How does a nanobody hold a surface where charged helical side chains lie beside leucine, histidine and proline? It has to bury the greasy parts without leaving polar groups short of partners. That is the problem posed by this site on an archaeal putative ribosomal RNA large subunit methyltransferase H. Nothing here is tested at the bench: structures and effects on binding are all model predictions.

Target sequence: MIRVVCVGRLKSEFALLQEEYLKRIRGLGKIEVIEVKQDKDILNHIKRGSTYVCDERGKELTSQEFSNLLKEDVNFVIGGPEGFSMDIPGERISFSKMTFSHQLFRIMLLEQIYRGLCILHNHPYPK

Starting nanobody: QVQLQESGGGLVQPGGSLRLSCAASGTILSEVAAGWYRQAPGKERELVASIEPVGYTYYAESVEGRFTISRDNVKNTLYLQMNSLKPEDTAMYYCRDFKNKSWGQGTQVTVSS

Predicted complex (target, then binder):
């Protein structure tokens, strides 16, 4: 079970992209995206499994390393535009040292989840 | 419990055609990535074709242009249309539900020169 806990809602154009990636991911595994209004509500939605907090200063992962995180129950946490107002438990991970908007970053995370599941299933990654 | 039942295999001459079917129960094929594998004697199973819920398809290079994967969502059935068959296509063909990691029992395709 993959759980993504996010602060805030997506704009309509990003929401369409999210639905496309969720359909692809759900063809290969189980995923839930949970939107909270405030970062203090994140802890209410972290369940079983390892927790990874998306942070540009975190450990940069390759696609292969990221795919290994998906082998068991996992929680991914994405903060809002102003970051976190409290300490969220979990290992910090990064896709890049560059800063991205939280809306675009959610789409990037979902794409990486889909790619990681393709790796685990030996399913070709479509272009 | 997922059950996959292949049918439509048989003996065919080179250049001929066959259509394989995979009837599914306990899973909804329109909601999973599904595909066809084949295994010739002494070889590993290889992916032949797959289809995703969003309709994207993949074909192995050796069958591209000759084989077509499709899905009937009403009958919950996966198909493989095989045209221009070659002796190298001789194998046991298996239906695969990637999400549930389920296999069918297979259907034999034999292309005899």
């Amino acid at each position: 079970m993959i759980r993504v806990v996010c602060v805030g809602r997506l704009k309509s154009e990003f929401a369409l992209l999210q639905e496309e990636y969720l359909k692809r991911i759900r063809g290969l595994g189980k995923i839930e995206v949970i939107e909270v209004k405030q970062d203090k509500d994140i802890l209410n939605h972290i369940k079983r499994g390892s927790t990874y907090v998306c942070d540009e200063r975190g450990k940069e992962l390759t696609s292969q390393e990221f795919s290994n995180l998906l082998k068991e129950d996992v929680n991914f946490v994405i903060g809002g535009p102003e970051g976190f107002s409290m300490d969220i438990p979990g290992e910090r991970i990064s896709f890049s040292k560059m800063t991205f908007s939280h809306q675009l970053f959610r789409i990037m995370l979902l794409e990486q989840i889909y790619r990681g599941l393709c790796i685990l299933h030996n399913h070709p990654y479509p272009k | 419990q997922v059950q996959l039942q292949e049918s439509g295999g048989g003996l065919v001459q080179p250049g001929g055609s066959l259509r394989l079917s995979c009837a599914a129960s306990g899973t909804i094929l329109s909601e999973v990535a599904a595909g066809w594998y084949r295994q010739a004697p002494g070889k590993e199973r290889e992916l032949v074709a797959s289809i995703e819920p969003v309709g994207y398809t993949y074909y192995a290079e050796s069958v591209e242009g000759r084989f077509t994967i499709s899905r009937d969502n009403v009958k919950n059935t996966l198909y493989l249309q095989m045209n221009s068959l070659k002796p190298e296509d001789t194998a046991m063909y298996y239906c695969r539900d990637f999400k549930n990691k389920s296999w069918g029992q297979g259907t034999q395709v034999t292309v005899s020169s």

Numbering is sequential along each chain, not by an antibody scheme. Replaced residues belong to the nanobody, and the residues they touch belong to the target. Each step is compared with the running best, initially the starting design.

What does Glu52→Gln do in CDR2, where the glutamate hydrogen-bonds to Tyr114 and rests against His123? It ranks far worse, and no reliable complex emerges. The amide keeps the size but lacks the charge, which may therefore matter here.

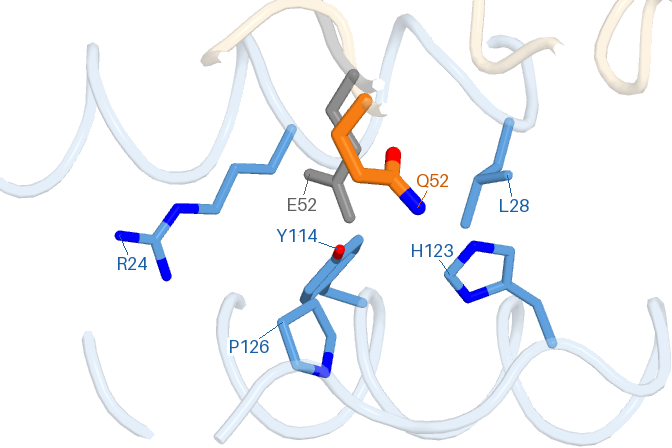
Glu52→Gln near Arg24, Tyr114 and His123, with the old side chain gray, the new one orange and target residues blue. Only one of the repeated predictions is pictured each time, with dashes for its possible hydrogen bonds; some don't hold up in repeat predictions, and the text doesn't count them.

How about Tyr58→Gly with Phe98→Tyr? Tyr58 in CDR2 lies against Pro124, while Phe98 in CDR3 touches His123 and makes a backbone hydrogen bond to His121. The pair badly underperforms in silico, leaving the binding mode uncertain. Either the lost ring or the added hydroxyl could be responsible.

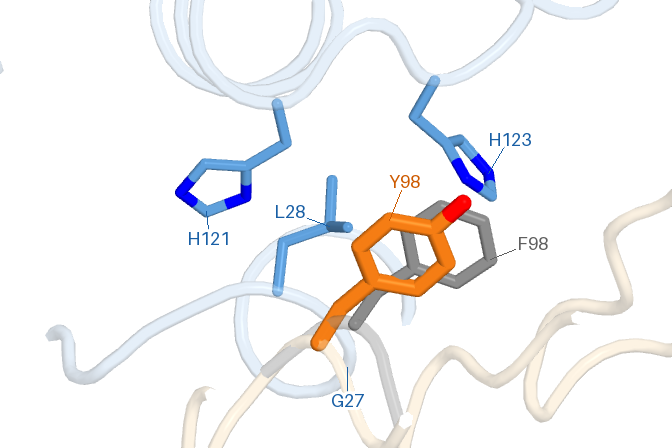
Phe98→Tyr near Leu28, His121 and His123.

What if Glu52→Asp shortens the side chain that meets Tyr114 and His123? Predicted affinity increases, and this becomes the running best. Asp52 trades those contacts for a salt bridge with Arg24, which loses its hydrogen bond to the binder's Tyr56. The shorter acid seems better placed to pair with the arginine.

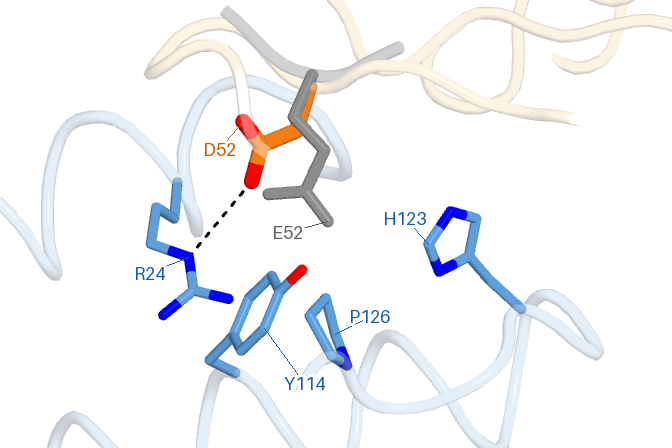
Glu52→Asp near Arg24, Tyr114 and His123.

What follows from Val32→Gln with Asp52→Glu, given that Val32 in CDR1 only grazes Gly27 and Asp52 pairs with Arg24? The design ranks far worse and has no dependable pose. Returning to glutamate probably costs something, but the glutamine's share is unknown.

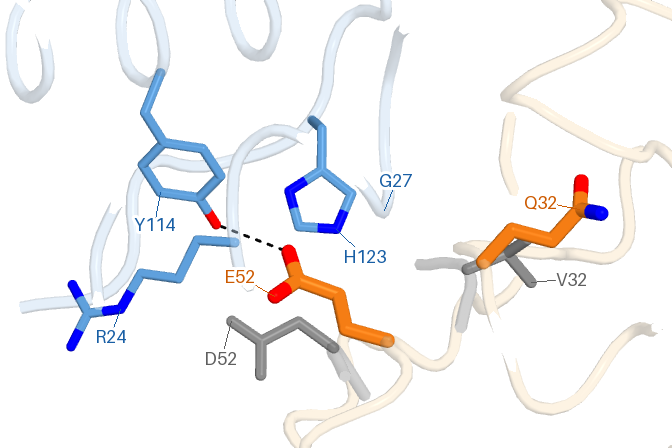
Asp52→Glu and Val32→Gln near Arg24, Gly27 and Tyr114.

Now consider Ala33→Thr with Asp52→Met. Ala33 in CDR1 touches Leu28 and bonds backbone to backbone with Gly27, and Asp52 holds Arg24; what happens when both change? Predicted affinity decreases sharply. Thr33 adds a hydrogen bond to the Gly27 backbone and Met52 reaches Pro126, but the salt bridge is gone. That loss is a plausible cause, though this step does not isolate it.

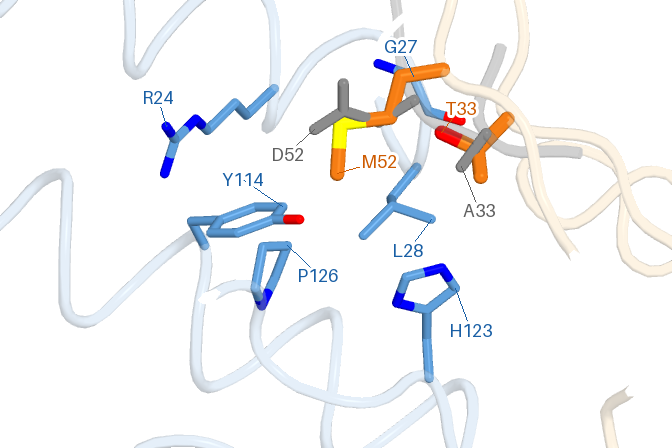
Ala33→Thr and Asp52→Met near Arg24, Gly27 and Pro126.

Where does Phe98→Pro lead, when the phenylalanine now touches Leu28 and His123 and keeps its backbone bond to His121? It is predicted to be very harmful, with no convincing complex. Proline restricts the backbone and has no amide hydrogen, so it may disrupt that bond or the loop's shape.

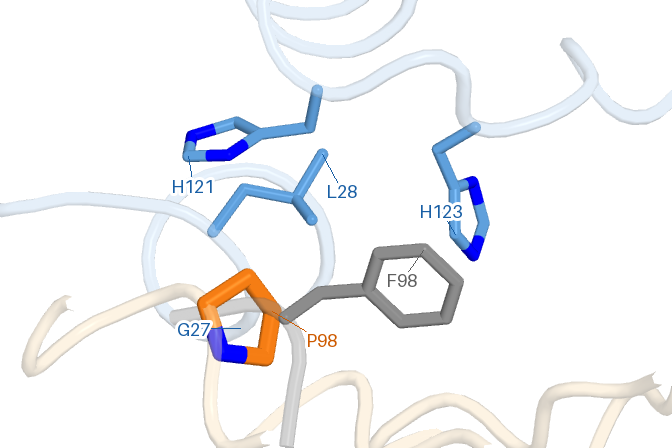
Phe98→Pro near Leu28, His121 and His123.

Does Val32→Leu matter at a position that only brushes Gly27? It ranks worse. Leucine makes no better contact, and the binder's Phe98 loses its backbone bond to His121, suggesting an indirect effect on how the loops sit.

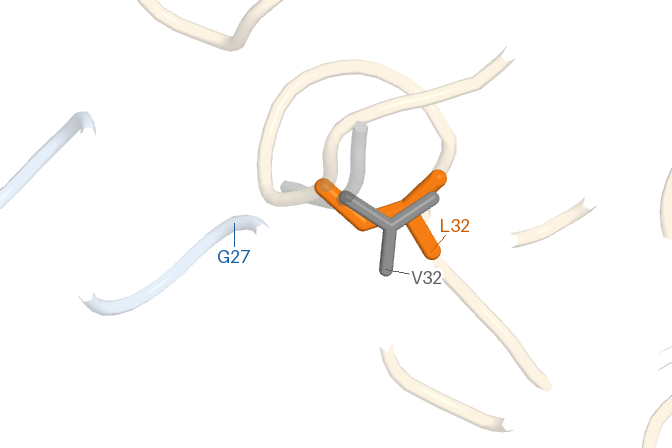
Val32→Leu near Gly27.

What comes of Ala33→Ile with Val54→Ala? Ala33 sits by Gly27 and Leu28, and Val54 in CDR2 leans on Glu20, Lys23 and Arg24. The pair is predicted to be harmless, ranking about level, and is not carried forward. Ile33 extends to Tyr114 and His123, Ala54 keeps only Arg24, and the binder's Lys101 leaves His121. The two effects could be small or could cancel.

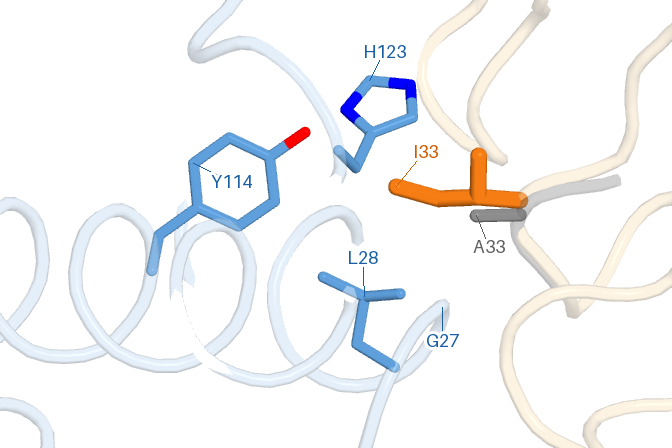
Ala33→Ile near Gly27, Leu28, Tyr114 and His123.

How does Pro53→Tyr fare in CDR2, where proline lies against Gly27? It underperforms heavily in silico and yields no trustworthy pose. Glycine lets a neighbor come very close to the helix, perhaps too close for a large ring.

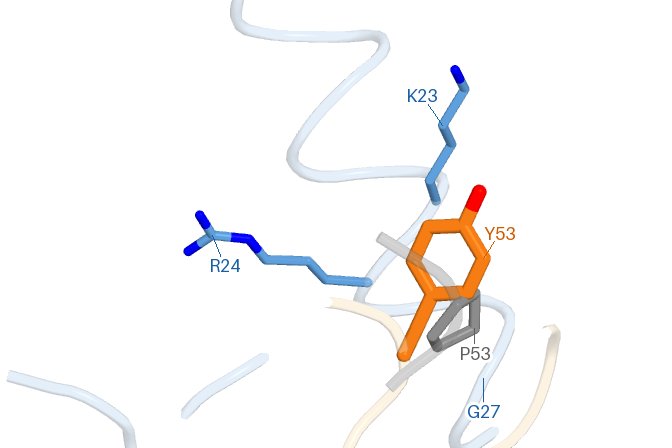
Pro53→Tyr near Lys23, Arg24 and Gly27.

And Val54→Gln with Phe98→Asn, which put amides where valine meets Glu20, Lys23 and Arg24 and phenylalanine meets Leu28 and His123? Predicted affinity decreases steeply, and the placement is unresolved. Lost nonpolar packing is a reasonable explanation, but neither replacement can be singled out.

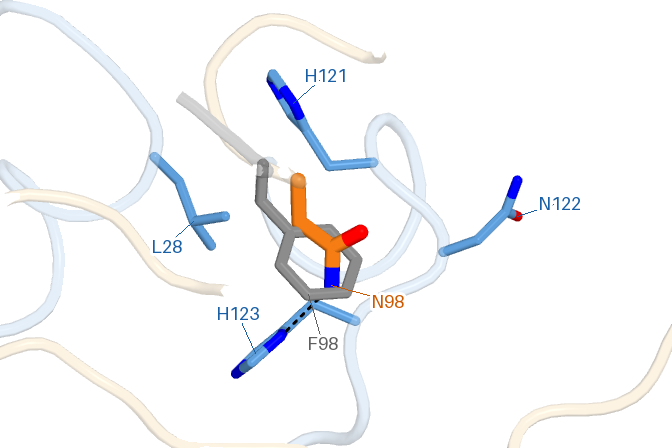
Phe98→Asn near Leu28, His121 and His123.

What happens with Ala33→Phe and Phe98→Leu, at two positions that both touch Leu28, with Phe98 also on His123? The pair outperforms the running best in silico and takes its place. Both backbone bonds survive, Phe33 reaches Tyr114, His123 and Pro126, and Leu98 adds packing against His121. Elsewhere on the binder, Asp52 gains a hydrogen bond to Tyr114 and Tyr58 meets His123, while framework Leu47 shifts from Pro124 to His123 and Lys101 leaves His121. The smaller leucine may make room for the new ring, so the credit is shared.

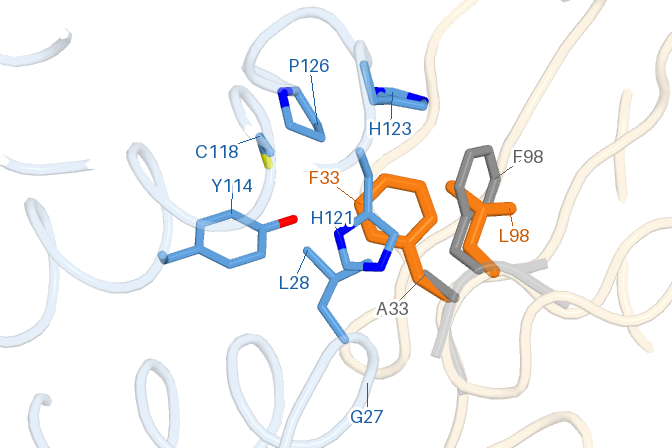
Ala33→Phe and Phe98→Leu among Leu28, Tyr114, His121, His123 and Pro126.

What about Pro53→Phe, with the proline now touching Lys23, Arg24 and Gly27? This ranks far worse. The ring keeps Lys23 and Gly27 but exchanges Arg24 for Arg26. That hardly explains the drop; as with tyrosine, bulk or the loss of proline's rigidity may be the cause.

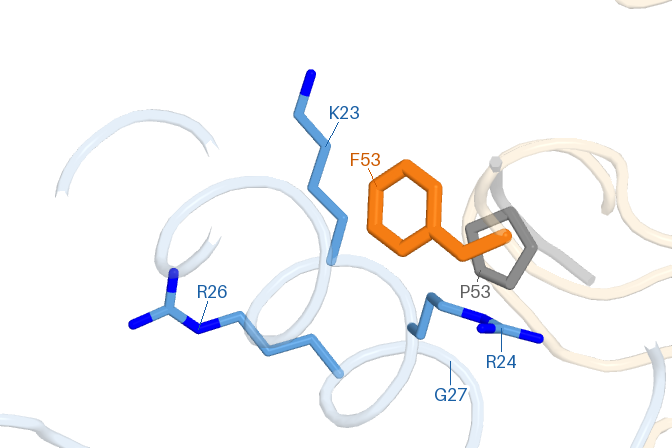
Pro53→Phe near Lys23, Arg24, Arg26 and Gly27.

What is the effect of Ser50→Lys in CDR2, where serine sits against His123 and hydrogen-bonds to it? The replacement is predicted to be severely harmful, and no well-defined complex forms. A long, charged chain probably cannot fit where the small hydroxyl does.

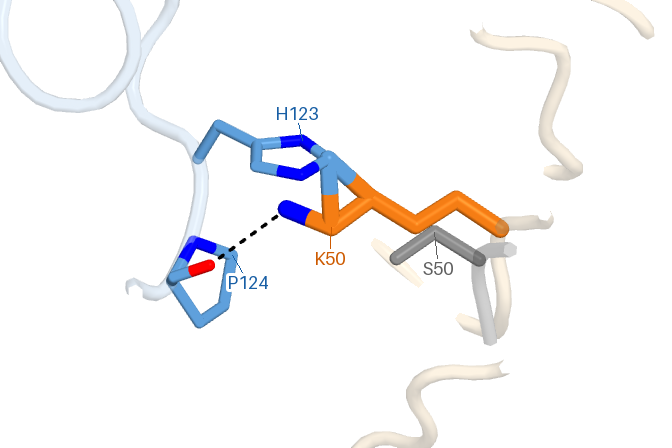
Ser50→Lys near His123 and Pro124.

How does Phe33→Glu compare, swapping an acid for the ring among Leu28, Tyr114, His123 and Pro126? Predicted affinity decreases. Glu33 hydrogen-bonds to Tyr114 and His123 but loses Pro126, and the binder's Asp52 gives up its bond to Tyr114. The new bonds apparently do not repay the lost packing and the cost of burying a charge.

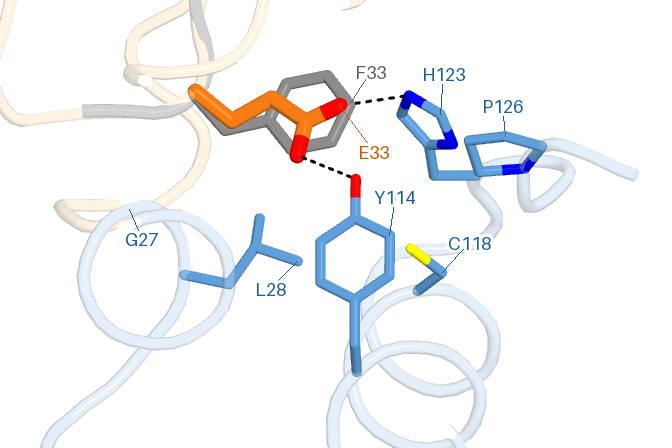
Phe33→Glu among Leu28, Tyr114, His123 and Pro126.

What does Val54→Ala do alone, trimming a side chain that touches Lys23 and Arg24? It is predicted to be helpful and joins the running best. Ala54 contacts only Arg24, and the binder's Tyr56 leaves Lys127. Contacts alone do not account for the gain, though a smaller group may let CDR2 settle against the helix. The earlier level result came with Ile33 and a different background.

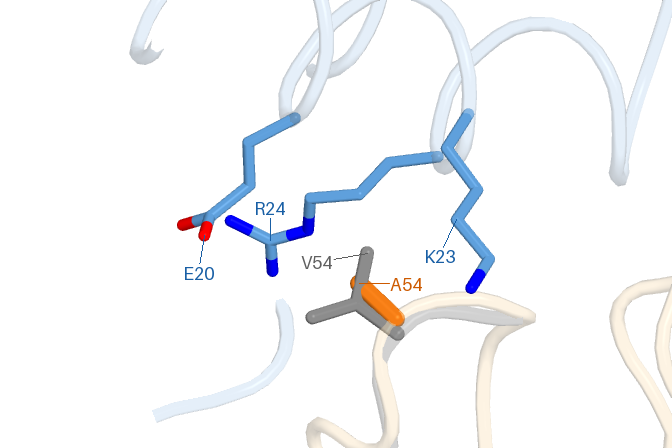
Val54→Ala near Glu20, Lys23 and Arg24.

What results from Tyr56→Gln in CDR2, where tyrosine hydrogen-bonds to Glu20 and lies against it and Arg24? It underperforms in silico. Gln56 bonds to Arg24 and the Lys127 backbone and touches Pro126, but Glu20 is released and the binder's Ala54 loses Arg24. The ring's broad contact with the helix seems worth more.

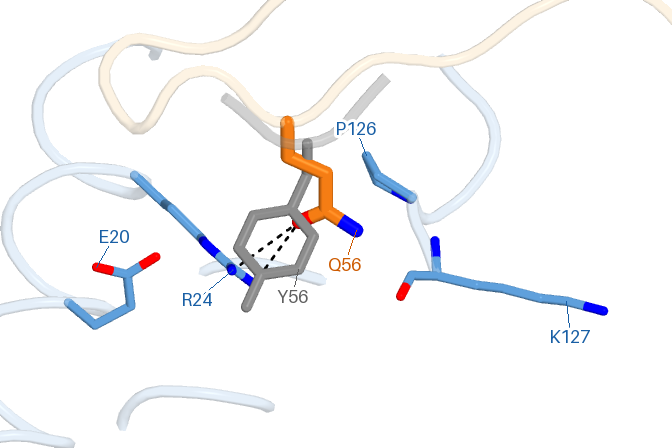
Tyr56→Gln near Glu20, Arg24, Pro126 and Lys127.

Does Asn100→Arg change anything at a CDR3 position with no lasting target contact? It ranks about the same and is not kept. Although the binder's Tyr56 regains Lys127, the arginine finds no steady partner, which likely explains the indifference.

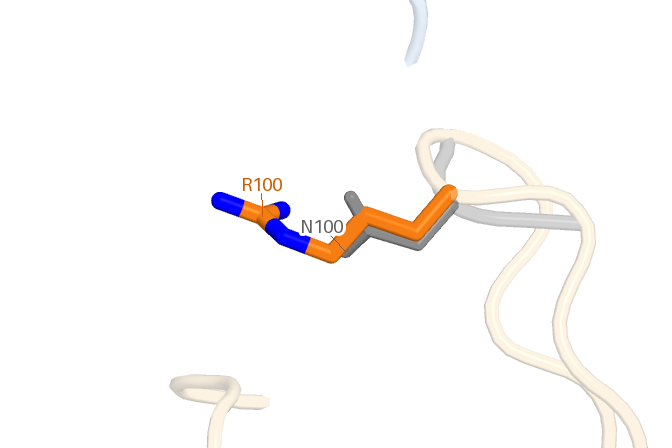
Asn100→Arg, with no target residue close enough to draw.

The best design overall carries Ala33→Phe, Glu52→Asp, Val54→Ala and Phe98→Leu. It ranks far better than the start, and its interface is predicted with confidence.

Final nanobody: QVQLQESGGGLVQPGGSLRLSCAASGTILSEVFAGWYRQAPGKERELVASIDPAGYTYYAESVEGRFTISRDNVKNTLYLQMNSLKPEDTAMYYCRDLKNKSWGQGTQVTVSS

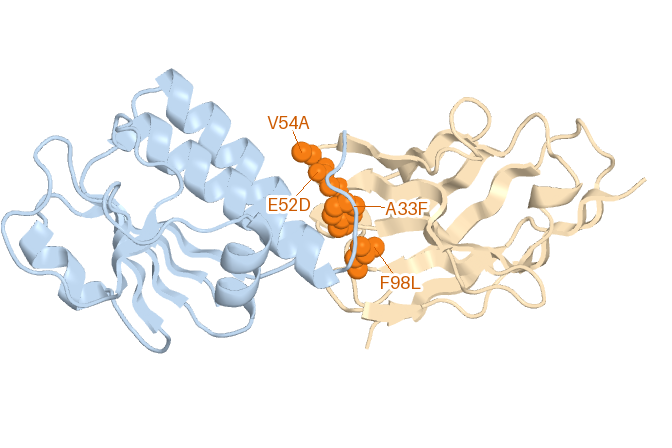
The final complex, with the target pale blue, the binder pale orange and the changed side chains as orange spheres.

So what does this target want from a binder? The predictions favor a nonpolar center, with Phe33 and Leu98 together covering the target's Leu28 and His123 and making backbone hydrogen bonds to Gly27 and His121. Beside it they favor a short acid at binder position 52, paired with the target's Arg24 and Tyr114. Compact residues suit binder positions 50, 53 and 54, as serine, proline and alanine, while tyrosine at 56 covers the target's Glu20 and Arg24. The binder's Leu47, Tyr58 and Lys99 complete the modelled interface, though none is varied alone.

The predictions argue against aromatic rings at 53, lysine at 50, proline at 98, leucine at 32 and a longer or neutral side chain at 52. They also discourage trading the rings at 33 and 56 for flexible polar side chains, even ones that add hydrogen bonds.